Scientist: The target is a DNA repair protein from Mycobacterium: MGALRAVADGQRPRDLLLDAYLLRAMGIAGWAPALTECARCATPGPHRAFHIATGGSVCAHCRPAGSTTPPLGVVDLMSALYDGDWEAAEAAPQSARSHVSGLVAAHLQWHLERQLKTLPLVERFYQADRSVAERRAALIGQDIAGG

The starting minibinder is: SEEEDIKGLINHVHNLVLKAYNAIMFLFNHGYFKDAYDKAETLIKVSRFLIGGFQGALPDDEDAKKLVSFMKRVIKSLKEVMKIIEENS

The predicted pose of the binder on its target:
């Protein structure tokens, strides 16, 4: 909702608008990343580690293997975008903007794939039974693969 | 670059929505109706917000317009699936 109103104002950078909107969309879906507290234990941040599968920022105690350490300012920028703090967001350097875009995309990807917990199994069955699935999909709906 | 990041994001979103759609259709075609219905509802909600974001932030970007059109077709198809499930439950 806030991102749609901000889009009517053509003064803001496109990458920030898109990232803010994607973060808000994930919030509506229940996938908002933890930005101000540890995703595992809820200890107030800021924290230096980020782990997508755990849910976002993680404290040093909870930090799992495979977590990253985003450059300083990246998690703050994500929080500013989620909260609609455009003054803070527009002050961010380009390198932080690019890193935020990468994390937003990765977080969205992980949650879409996790929401479909049977996806690896479904893909195996889909590959093996592709001709049947394609015929049934055409009967009920349209082929979506066209760009 | 900013342009490469946006194009990469458009490609990623397209692939993610397509994979999710195919998984939902597989569930539906194999009789897993509750799971297909619930996931279709979620994908429709997410797709609507993604459409709003790309239309708003990138109204004149041709790749973004194609992505929006694709997601609208996904929504239409999933609404039909949900209606069929509702009528047979």
């Amino acid at each position: 909702m806030g991102a749609l109103r901000a889009v009517a104002d053509g003064q803001r950078p496109r990458d920030l608008l898109l990232d803010a909107y994607l973060l808000r969309a994930m919030g509506i879906a229940g996938w908002a990343p933890a930005l101000t507290e540890c995703a595992r234990c809820a200890t107030p941040g800021p924290h230096r580690a980020f782990h997508i599968a755990t849910g976002g920022s993680v404290c040093a105690h909870c930090r799992p293997a495979g977590s990253t350490t985003p450059p300083l300012g990246v998690v703050d920028l994500m929080s500013a975008l989620y909260d609609g703090d455009w003054e803070a967001a527009e002050a961010a350097p380009q390198s932080a903007r690019s890193h935020v875009s990468g994390l937003v995309a990765a977080h969205l990807q992980w949650h879409l794939e996790r929401q479909l917990k049977t996806l690896p199994l479904v893909e195996r069955f889909y590959q093996a039974d592709r001709s049947v699935a394609e015929r049934r999909a055409a009967l009920i709906g349209q082929d979506i693969a066209g760009g | 670059s900013e342009e490469e990041d946006i194009k990469g994001l458009i490609n990623h979103v397209h692939n993610l929505v397509l994979k999710a759609y195919n998984a939902i259709m597989f569930l539906f075609n194999h009789g897993y109706f509750k799971d297909a219905y619930d996931k279709a509802e979620t994908l429709i909600k997410v797709s609507r917000f993604l459409i709003g974001g790309f239309q708003g932030a990138l109204p004149d970007d041709e790749d973004a317009k194609k992505l929006v059109s694709f997601m609208k077709r996904v929504i239409k198809s999933l609404k039909e699936v949900m209606k069929i499930i509702e009528e047979n439950s």

Colleague: The structures are computed, so every effect on binding is a prediction rather than a measurement.

Scientist: What do L16V and R73P do to the binder?

Colleague: Leu16, in helix 1, rests against the target's Gln109 and Leu112, while Arg73, in helix 3, grazes its Ile144. The mutant ranks lower than the start and has no reliable placement. Valine may reach less far, and proline may disrupt helix 3.

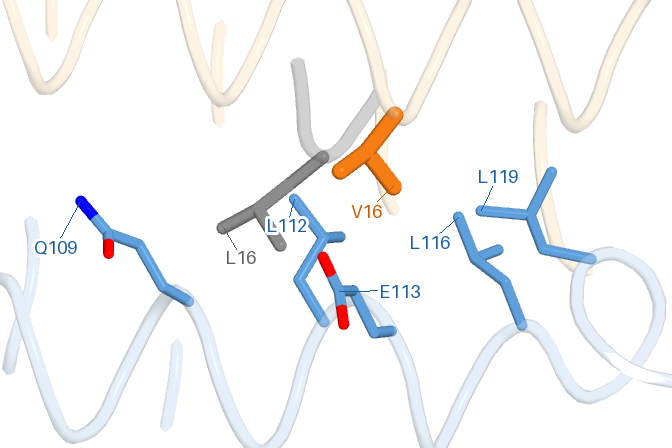
L16V near target Gln109 and Leu112, with the old side chain gray, the new one orange and target residues blue. The close-ups each come from a single predicted structure, whose polar contacts are dashed; the text goes by what most predictions agree on, which may be fewer bonds.

Scientist: What about E2S and A23L, both in helix 1?

Colleague: Glu2 lies against the target's like-charged Asp15, and Ala23 lightly touches its Leu116, Leu119 and Val122. This pair is predicted to bind worse. Its position is uncertain, but leucine may crowd a space that suits alanine.

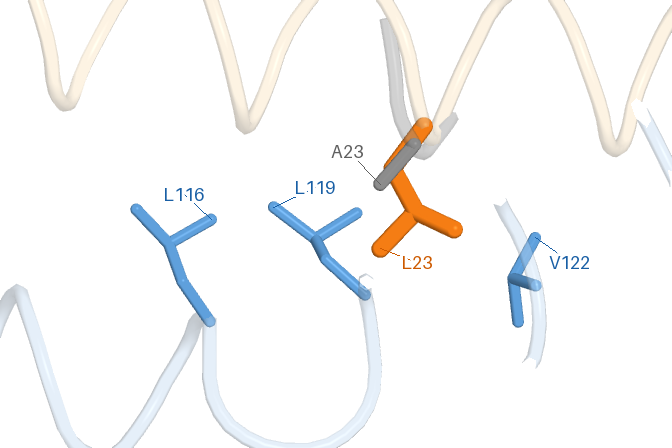
A23L with target Leu116, Leu119 and Val122.

Scientist: And L27G with G52K?

Colleague: Leu27 in helix 1 just reaches target Thr118, and Gly52 in helix 2 grazes target Tyr21. The mutant ranks about the same, so the start remains the running best. The binder sits differently, with Gly27 making no lasting contact and Lys52 brushing target Gln11. Neither original residue seems to contribute much.

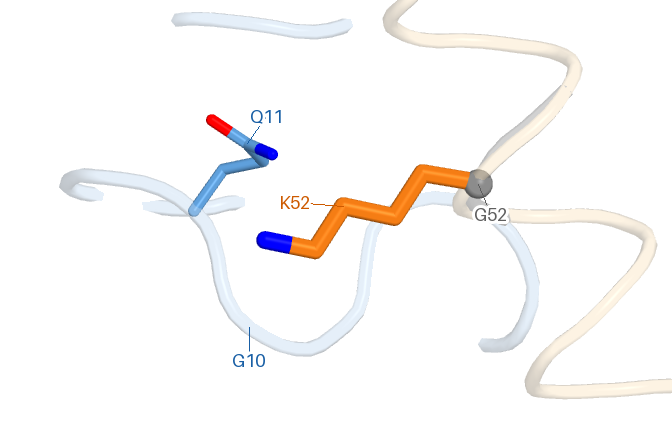
G52K near target Gly10 and Gln11, with the old binder overlaid on the new pose.

Scientist: How do I24W and R73I fare?

Colleague: Ile24 in helix 1 and Arg73 make only glancing contacts, with target Leu116 and Ile144 respectively. The mutant ranks far lower, and its contacts cannot be read reliably. Tryptophan could be too bulky, and isoleucine favors a helix less than arginine does.

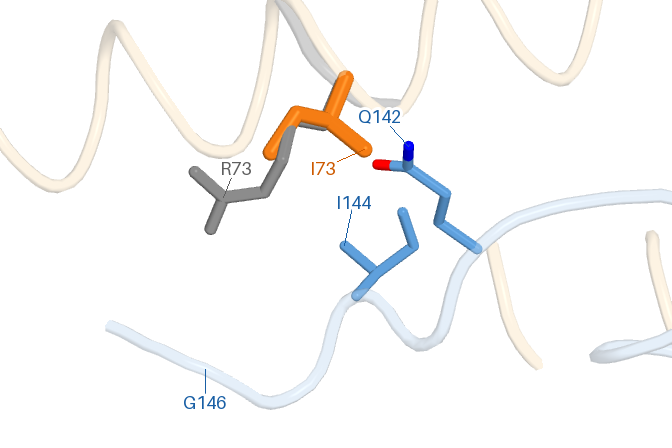
R73I overlaid on the earlier pose, near target Gln142, Ile144 and Gly146.

Scientist: What happens with L27F and E80R?

Colleague: Leu27 skims target Thr118, while Glu80 in helix 3 has no steady partner on the target. The mutant is predicted to bind worse. Without a dependable pose, the larger ring and the charge reversal both remain possible causes.

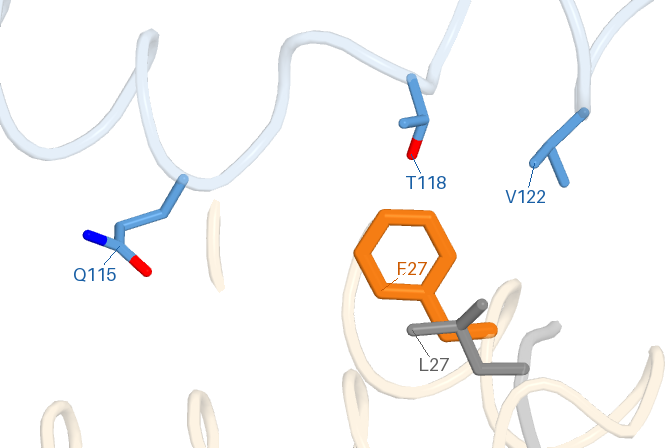
L27F with target Gln115, Thr118 and Val122.

Scientist: Suppose helix 1 takes I6M and A20L?

Colleague: Ile6 leans on target Arg14, and Ala20 just meets target Leu116. These mutations are predicted to weaken binding, and the binder's placement becomes unclear. A larger residue at position 20 might hold the helix away from the target.

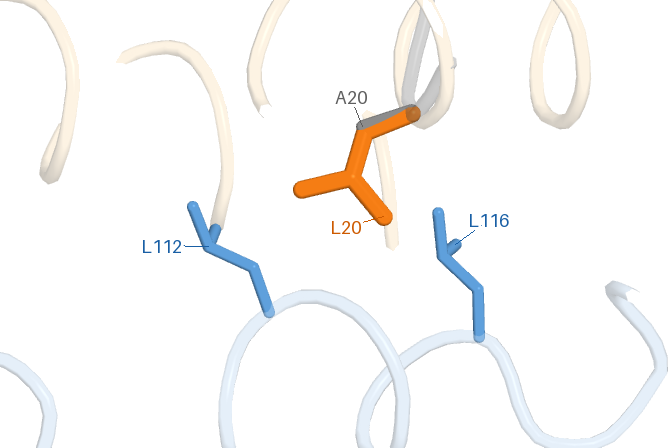
A20L overlaid on the earlier pose, beside target Leu112 and Leu116.

Scientist: What about G53Y and G56T in helix 2?

Colleague: Gly53 lightly touches target Leu18 and Tyr21, while Gly56 has no regular contact. The mutant ranks far worse, with no trustworthy arrangement of the two chains. Glycine at 53 may permit a close approach that tyrosine blocks.

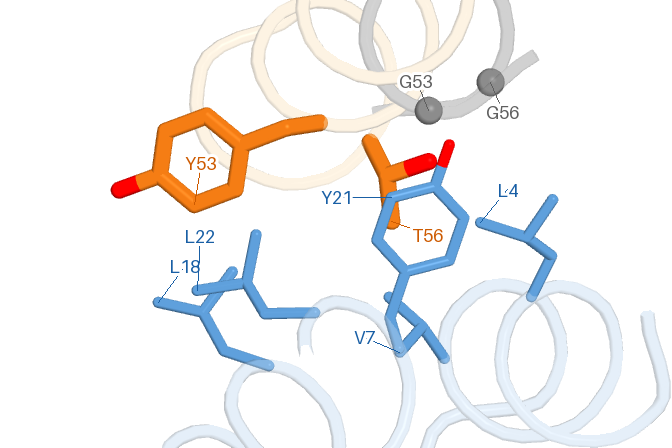
G53Y and G56T with target Leu18, Tyr21 and Leu22.

Scientist: And G53F paired with K66T?

Colleague: Gly53 faces that same target patch, and Lys66 in helix 3 makes no stable contact. This mutant ranks worse, again without a clear pose. Both aromatic replacements at 53 accompany a drop, which suggests limited room, though neither is tested alone.

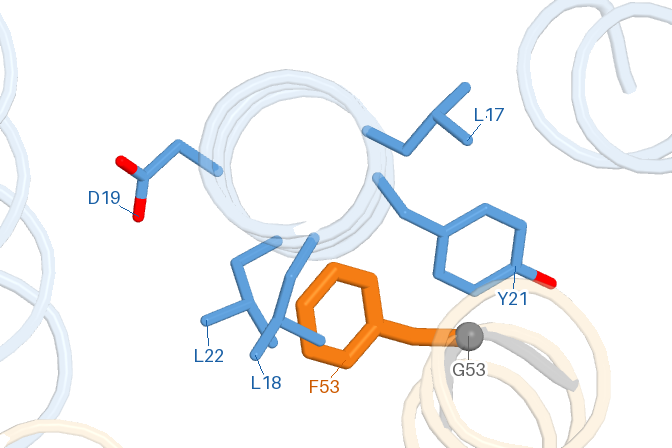
G53F overlaid on the earlier pose, near target Leu18, Tyr21 and Leu22.

Scientist: What do D5R and L9M do in helix 1?

Colleague: Asp5 hydrogen-bonds to target Ser98, and Leu9 sits against target Leu18 and Leu22. The mutant is predicted to bind far better and becomes the running best, so both mutations carry forward.

Arg5 keeps the Ser98 bond, lies against target Arg97 and forms a salt bridge with target Asp15. Met9 retains both leucine contacts and also reaches target Val104 and Ala105. As the binder shifts, its His12 bonds to the backbone of target Ala105 and meets Gln109, its Tyr21 meets target Ile140, and its Thr42 leaves target Trp31. A positive charge probably suits Asp15, and flexible methionine may fill the hydrophobic patch more fully, but their contributions cannot be separated.

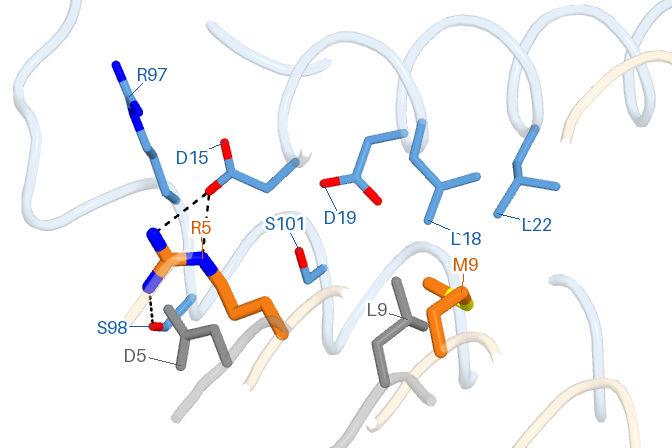
D5R and L9M with target Asp15, Leu18, Leu22, Arg97 and Ser98.

Scientist: From there, what about L16F and K39L?

Colleague: Leu16 now contacts target Leu108 and Gln109, and Lys39 in helix 2 lies along target Leu116. The mutant ranks far lower. In a shifted pose, Phe16 meets target Trp31 and Leu112, while Leu39 only grazes target Gln115. The binder's Lys19 loses a salt bridge to target Glu113, and its His12 and Tyr21 lose packing against target Ala105 and Ile140. The ring may push helix 1 out of place.

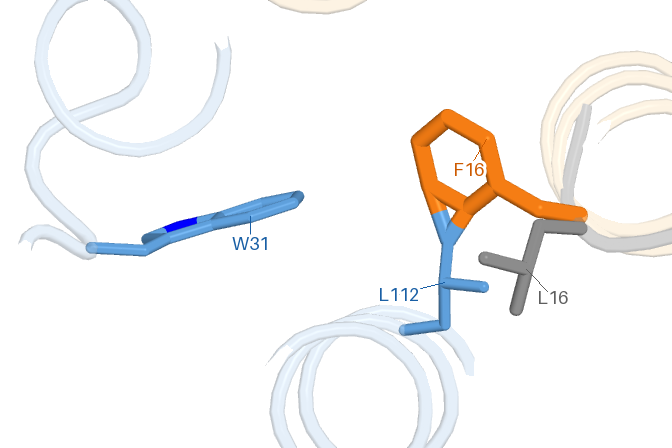
L16F with target Trp31 and Leu112, the old binder overlaid on the new pose.

Scientist: And L16V with K39R, at the same positions?

Colleague: The same contacts with target Leu108, Gln109 and Leu116 are at stake. This mutant ranks lower. Val16 touches target Gln109 and Leu112, Arg39 meets target Gln115 and hydrogen-bonds to Thr118, and binder Met9 adds target Ser101. These gains apparently do not replace the packing on Leu108 and Leu116.

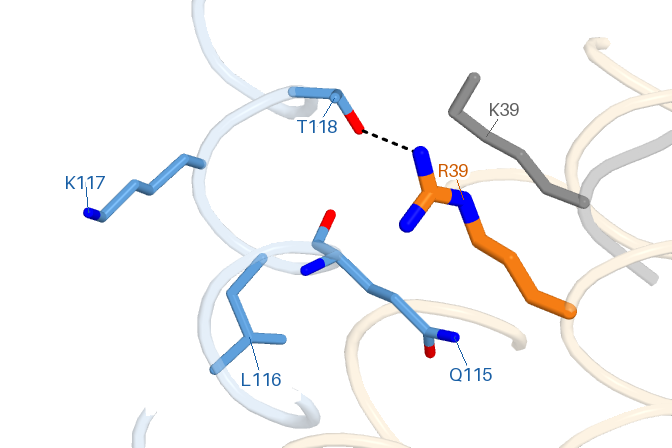
K39R with target Gln115, Leu116 and Thr118.

Scientist: How does helix 1 respond to E2W and F26I?

Colleague: Glu2, beside target Asp15, bonds to the backbone of target Arg14. Phe26 nestles against target Val122, Phe125 and Tyr126. The mutant is predicted to bind far worse. Trp2 touches Asp15 but lacks the hydrogen bond, and Ile26 holds no steady contact. Isoleucine is probably too short for that aromatic patch, though either loss could matter.

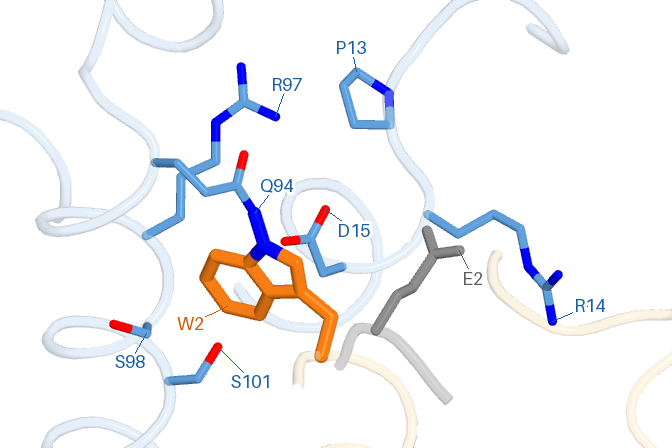
E2W near target Arg14, Asp15 and Arg97.

Scientist: What if L18M accompanies K39R?

Colleague: The binder's Leu18, in helix 1, contacts target Ile140, and Lys39 contacts target Leu116. The mutant ranks far worse. Met18 loses its contact, and Arg39 hydrogen-bonds to target Gln115. The binder moves, gaining a salt bridge from Glu2 to target Arg14 and packing on target Leu18 and Leu22, but its Met9 leaves target Ala105 and its Val46 leaves target Trp31. The rearrangement seems to cost more than it returns.

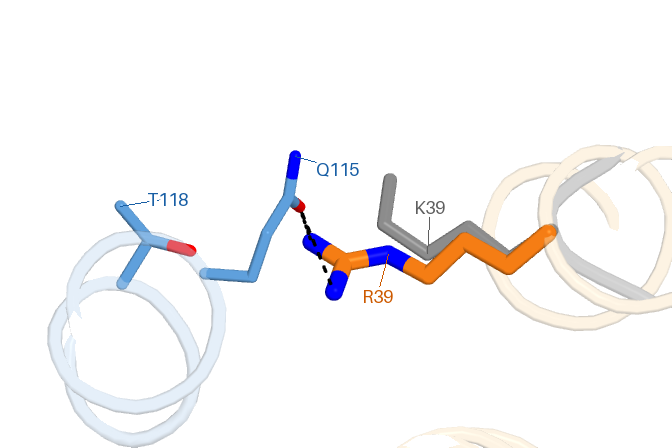
K39R with target Gln115 and Thr118, the old binder overlaid on the new pose.

Scientist: What about F49L and F70H?

Colleague: Phe49 in helix 2 covers target Ala25, Ile28 and Ala29, and Phe70 in helix 3 touches target Ile140 and Ile144. The mutant ranks higher and becomes the running best, with both mutations kept. Leu49 retains Ile28 and Ala29, His70 has no persistent contact, and binder Tyr21 leaves Ile140. Leucine may fit more comfortably, but the contacts do not explain the gain.

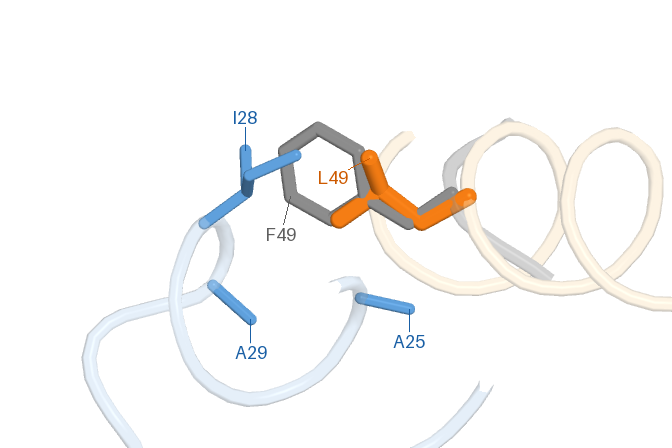
F49L with target Ala25, Ile28 and Ala29.

Scientist: How do E2S and G56E compare with that?

Colleague: Glu2 still bonds to the backbone of target Arg14 near Asp15, and Gly56 skims target Asp9, Leu17 and Tyr21. Predicted binding is about unchanged, and neither mutation is kept. Ser2 touches Asp15, while Glu56 settles against Tyr21. Relief of charge repulsion may offset the lost hydrogen bond.

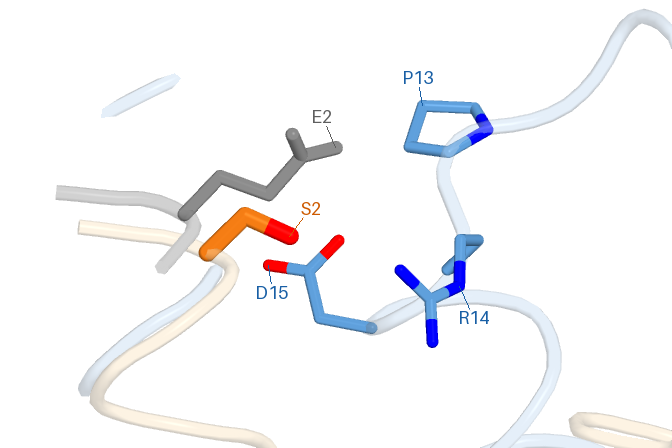
E2S beside target Pro13, Arg14 and Asp15.

Scientist: And M9Y with K39M?

Colleague: Met9 sits among target Leu18, Leu22, Val104 and Ala105, with Lys39 on target Leu116. The pair is predicted to weaken binding greatly. Both new residues keep those partners, and Tyr9 adds hydrogen bonds to target Asp19 and the Ser101 backbone. The binder shifts, and although its His12 and Leu16 gain contacts, its Arg5, Phe26 and Leu58 lose target Arg97, Tyr126 and Leu18 respectively. Accommodating the rigid ring may disturb packing elsewhere.

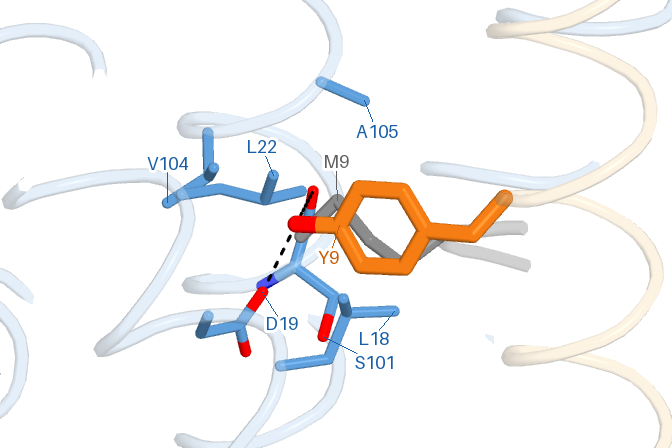
M9Y among target Leu18, Asp19, Leu22, Ser101, Val104 and Ala105.

Scientist: What comes of K19N with G56E?

Colleague: Lys19 in helix 1 forms the salt bridge to target Glu113, and Gly56 makes only light contacts. The mutant ranks about level, so the running best stands. Asn19 has no stable partner, and Glu56 again meets target Tyr21. The pose adjusts, with binder Thr42 gaining target Leu116 and binder Phe26 losing target Val122 and Tyr126. The new packing may compensate for the losses.

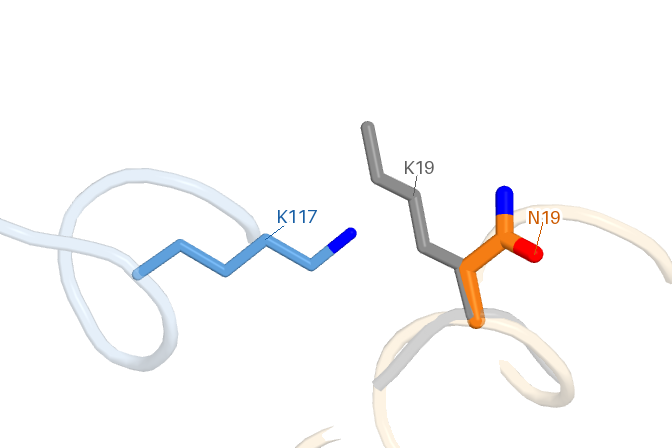
K19N near target Lys117, with the old binder overlaid on the new pose.

Scientist: What about K39Y and L50I in helix 2?

Colleague: Lys39 contacts target Leu116, and Leu50 contacts target Leu108. The ranking is essentially unchanged, and the pair is not carried forward. Both contacts survive, Ile50 adds target Leu22, and the binder's Leu16 and Leu49 extend their packing. Tyrosine's ring can probably stand in for lysine's hydrocarbon stem, while isoleucine preserves the hydrophobic character at 50.

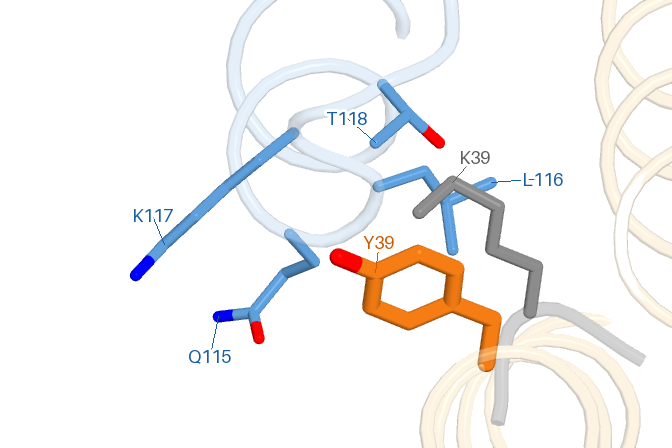
K39Y with target Gln115, Leu116 and Lys117.

Scientist: And L16A together with K19Y?

Colleague: Leu16 rests on target Leu108 and Gln109, and Lys19 pairs with target Glu113. The mutant is predicted to bind far worse. Ala16 only brushes target Leu112, and Tyr19 lies against target Tyr126. Since the K19N mutant tolerates losing the salt bridge, the shortened side chain at 16 is the likelier cause, though tyrosine may contribute.

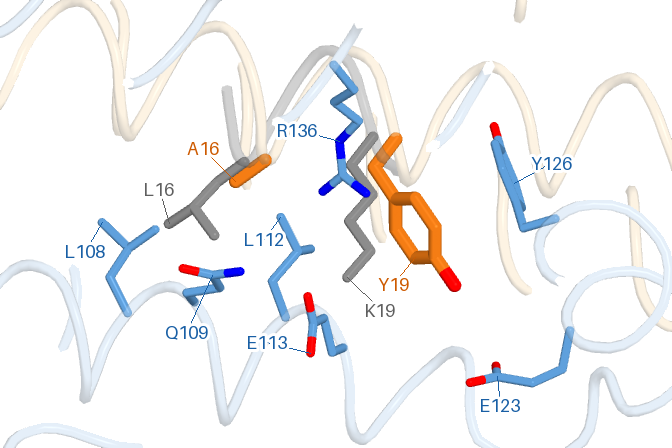
L16A and K19Y with target Leu108, Gln109, Leu112, Glu113 and Tyr126.

Scientist: Which design is best overall?

Colleague: The one carrying D5R, L9M, F49L and F70H, which ranks far higher than the start and has a confidently predicted interface: SEEERIKGMINHVHNLVLKAYNAIMFLFNHGYFKDAYDKAETLIKVSRLLIGGFQGALPDDEDAKKLVSHMKRVIKSLKEVMKIIEENS

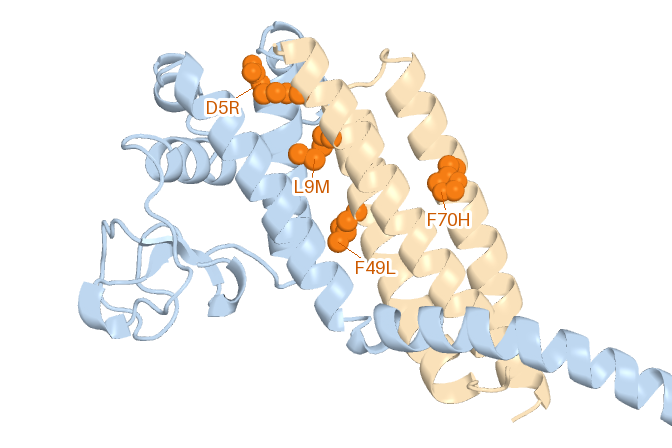
The whole final complex, with the target pale blue, the binder pale orange and the side chains changed by D5R, L9M, F49L and F70H as orange spheres.

Scientist: So what does this target want from a binder?

Colleague: The predictions favor a hydrophobic face on helices 1 and 2, edged by polar contacts, although paired mutations make each individual preference an inference. In helix 1, they favor arginine at 5 for target Asp15 and Ser98, and flexible methionine at 9 for target Leu18, Leu22, Val104 and Ala105. Leucine at 16 suits target Leu108 and Gln109, and phenylalanine at 26 suits target Val122, Phe125 and Tyr126.

In helix 2, Val46, Leu49 and Leu50 cover target Trp31, Ile28 and Leu108, while Phe54 and Ala57 meet target Leu18. Position 39 appears to accept lysine or tyrosine against target Leu116. Around this core, the binder's His12, Lys19, His30 and Asp61 make polar links to the target's Ala105 backbone, Glu113, Asp129 and Arg14 respectively.

The predictions argue against enlarging binder positions 20, 23 and 53, placing tyrosine at 9 or arginine at 39, resizing Leu16, and removing the ring at 26. They favor keeping the whole face seated over adding local contacts that displace it.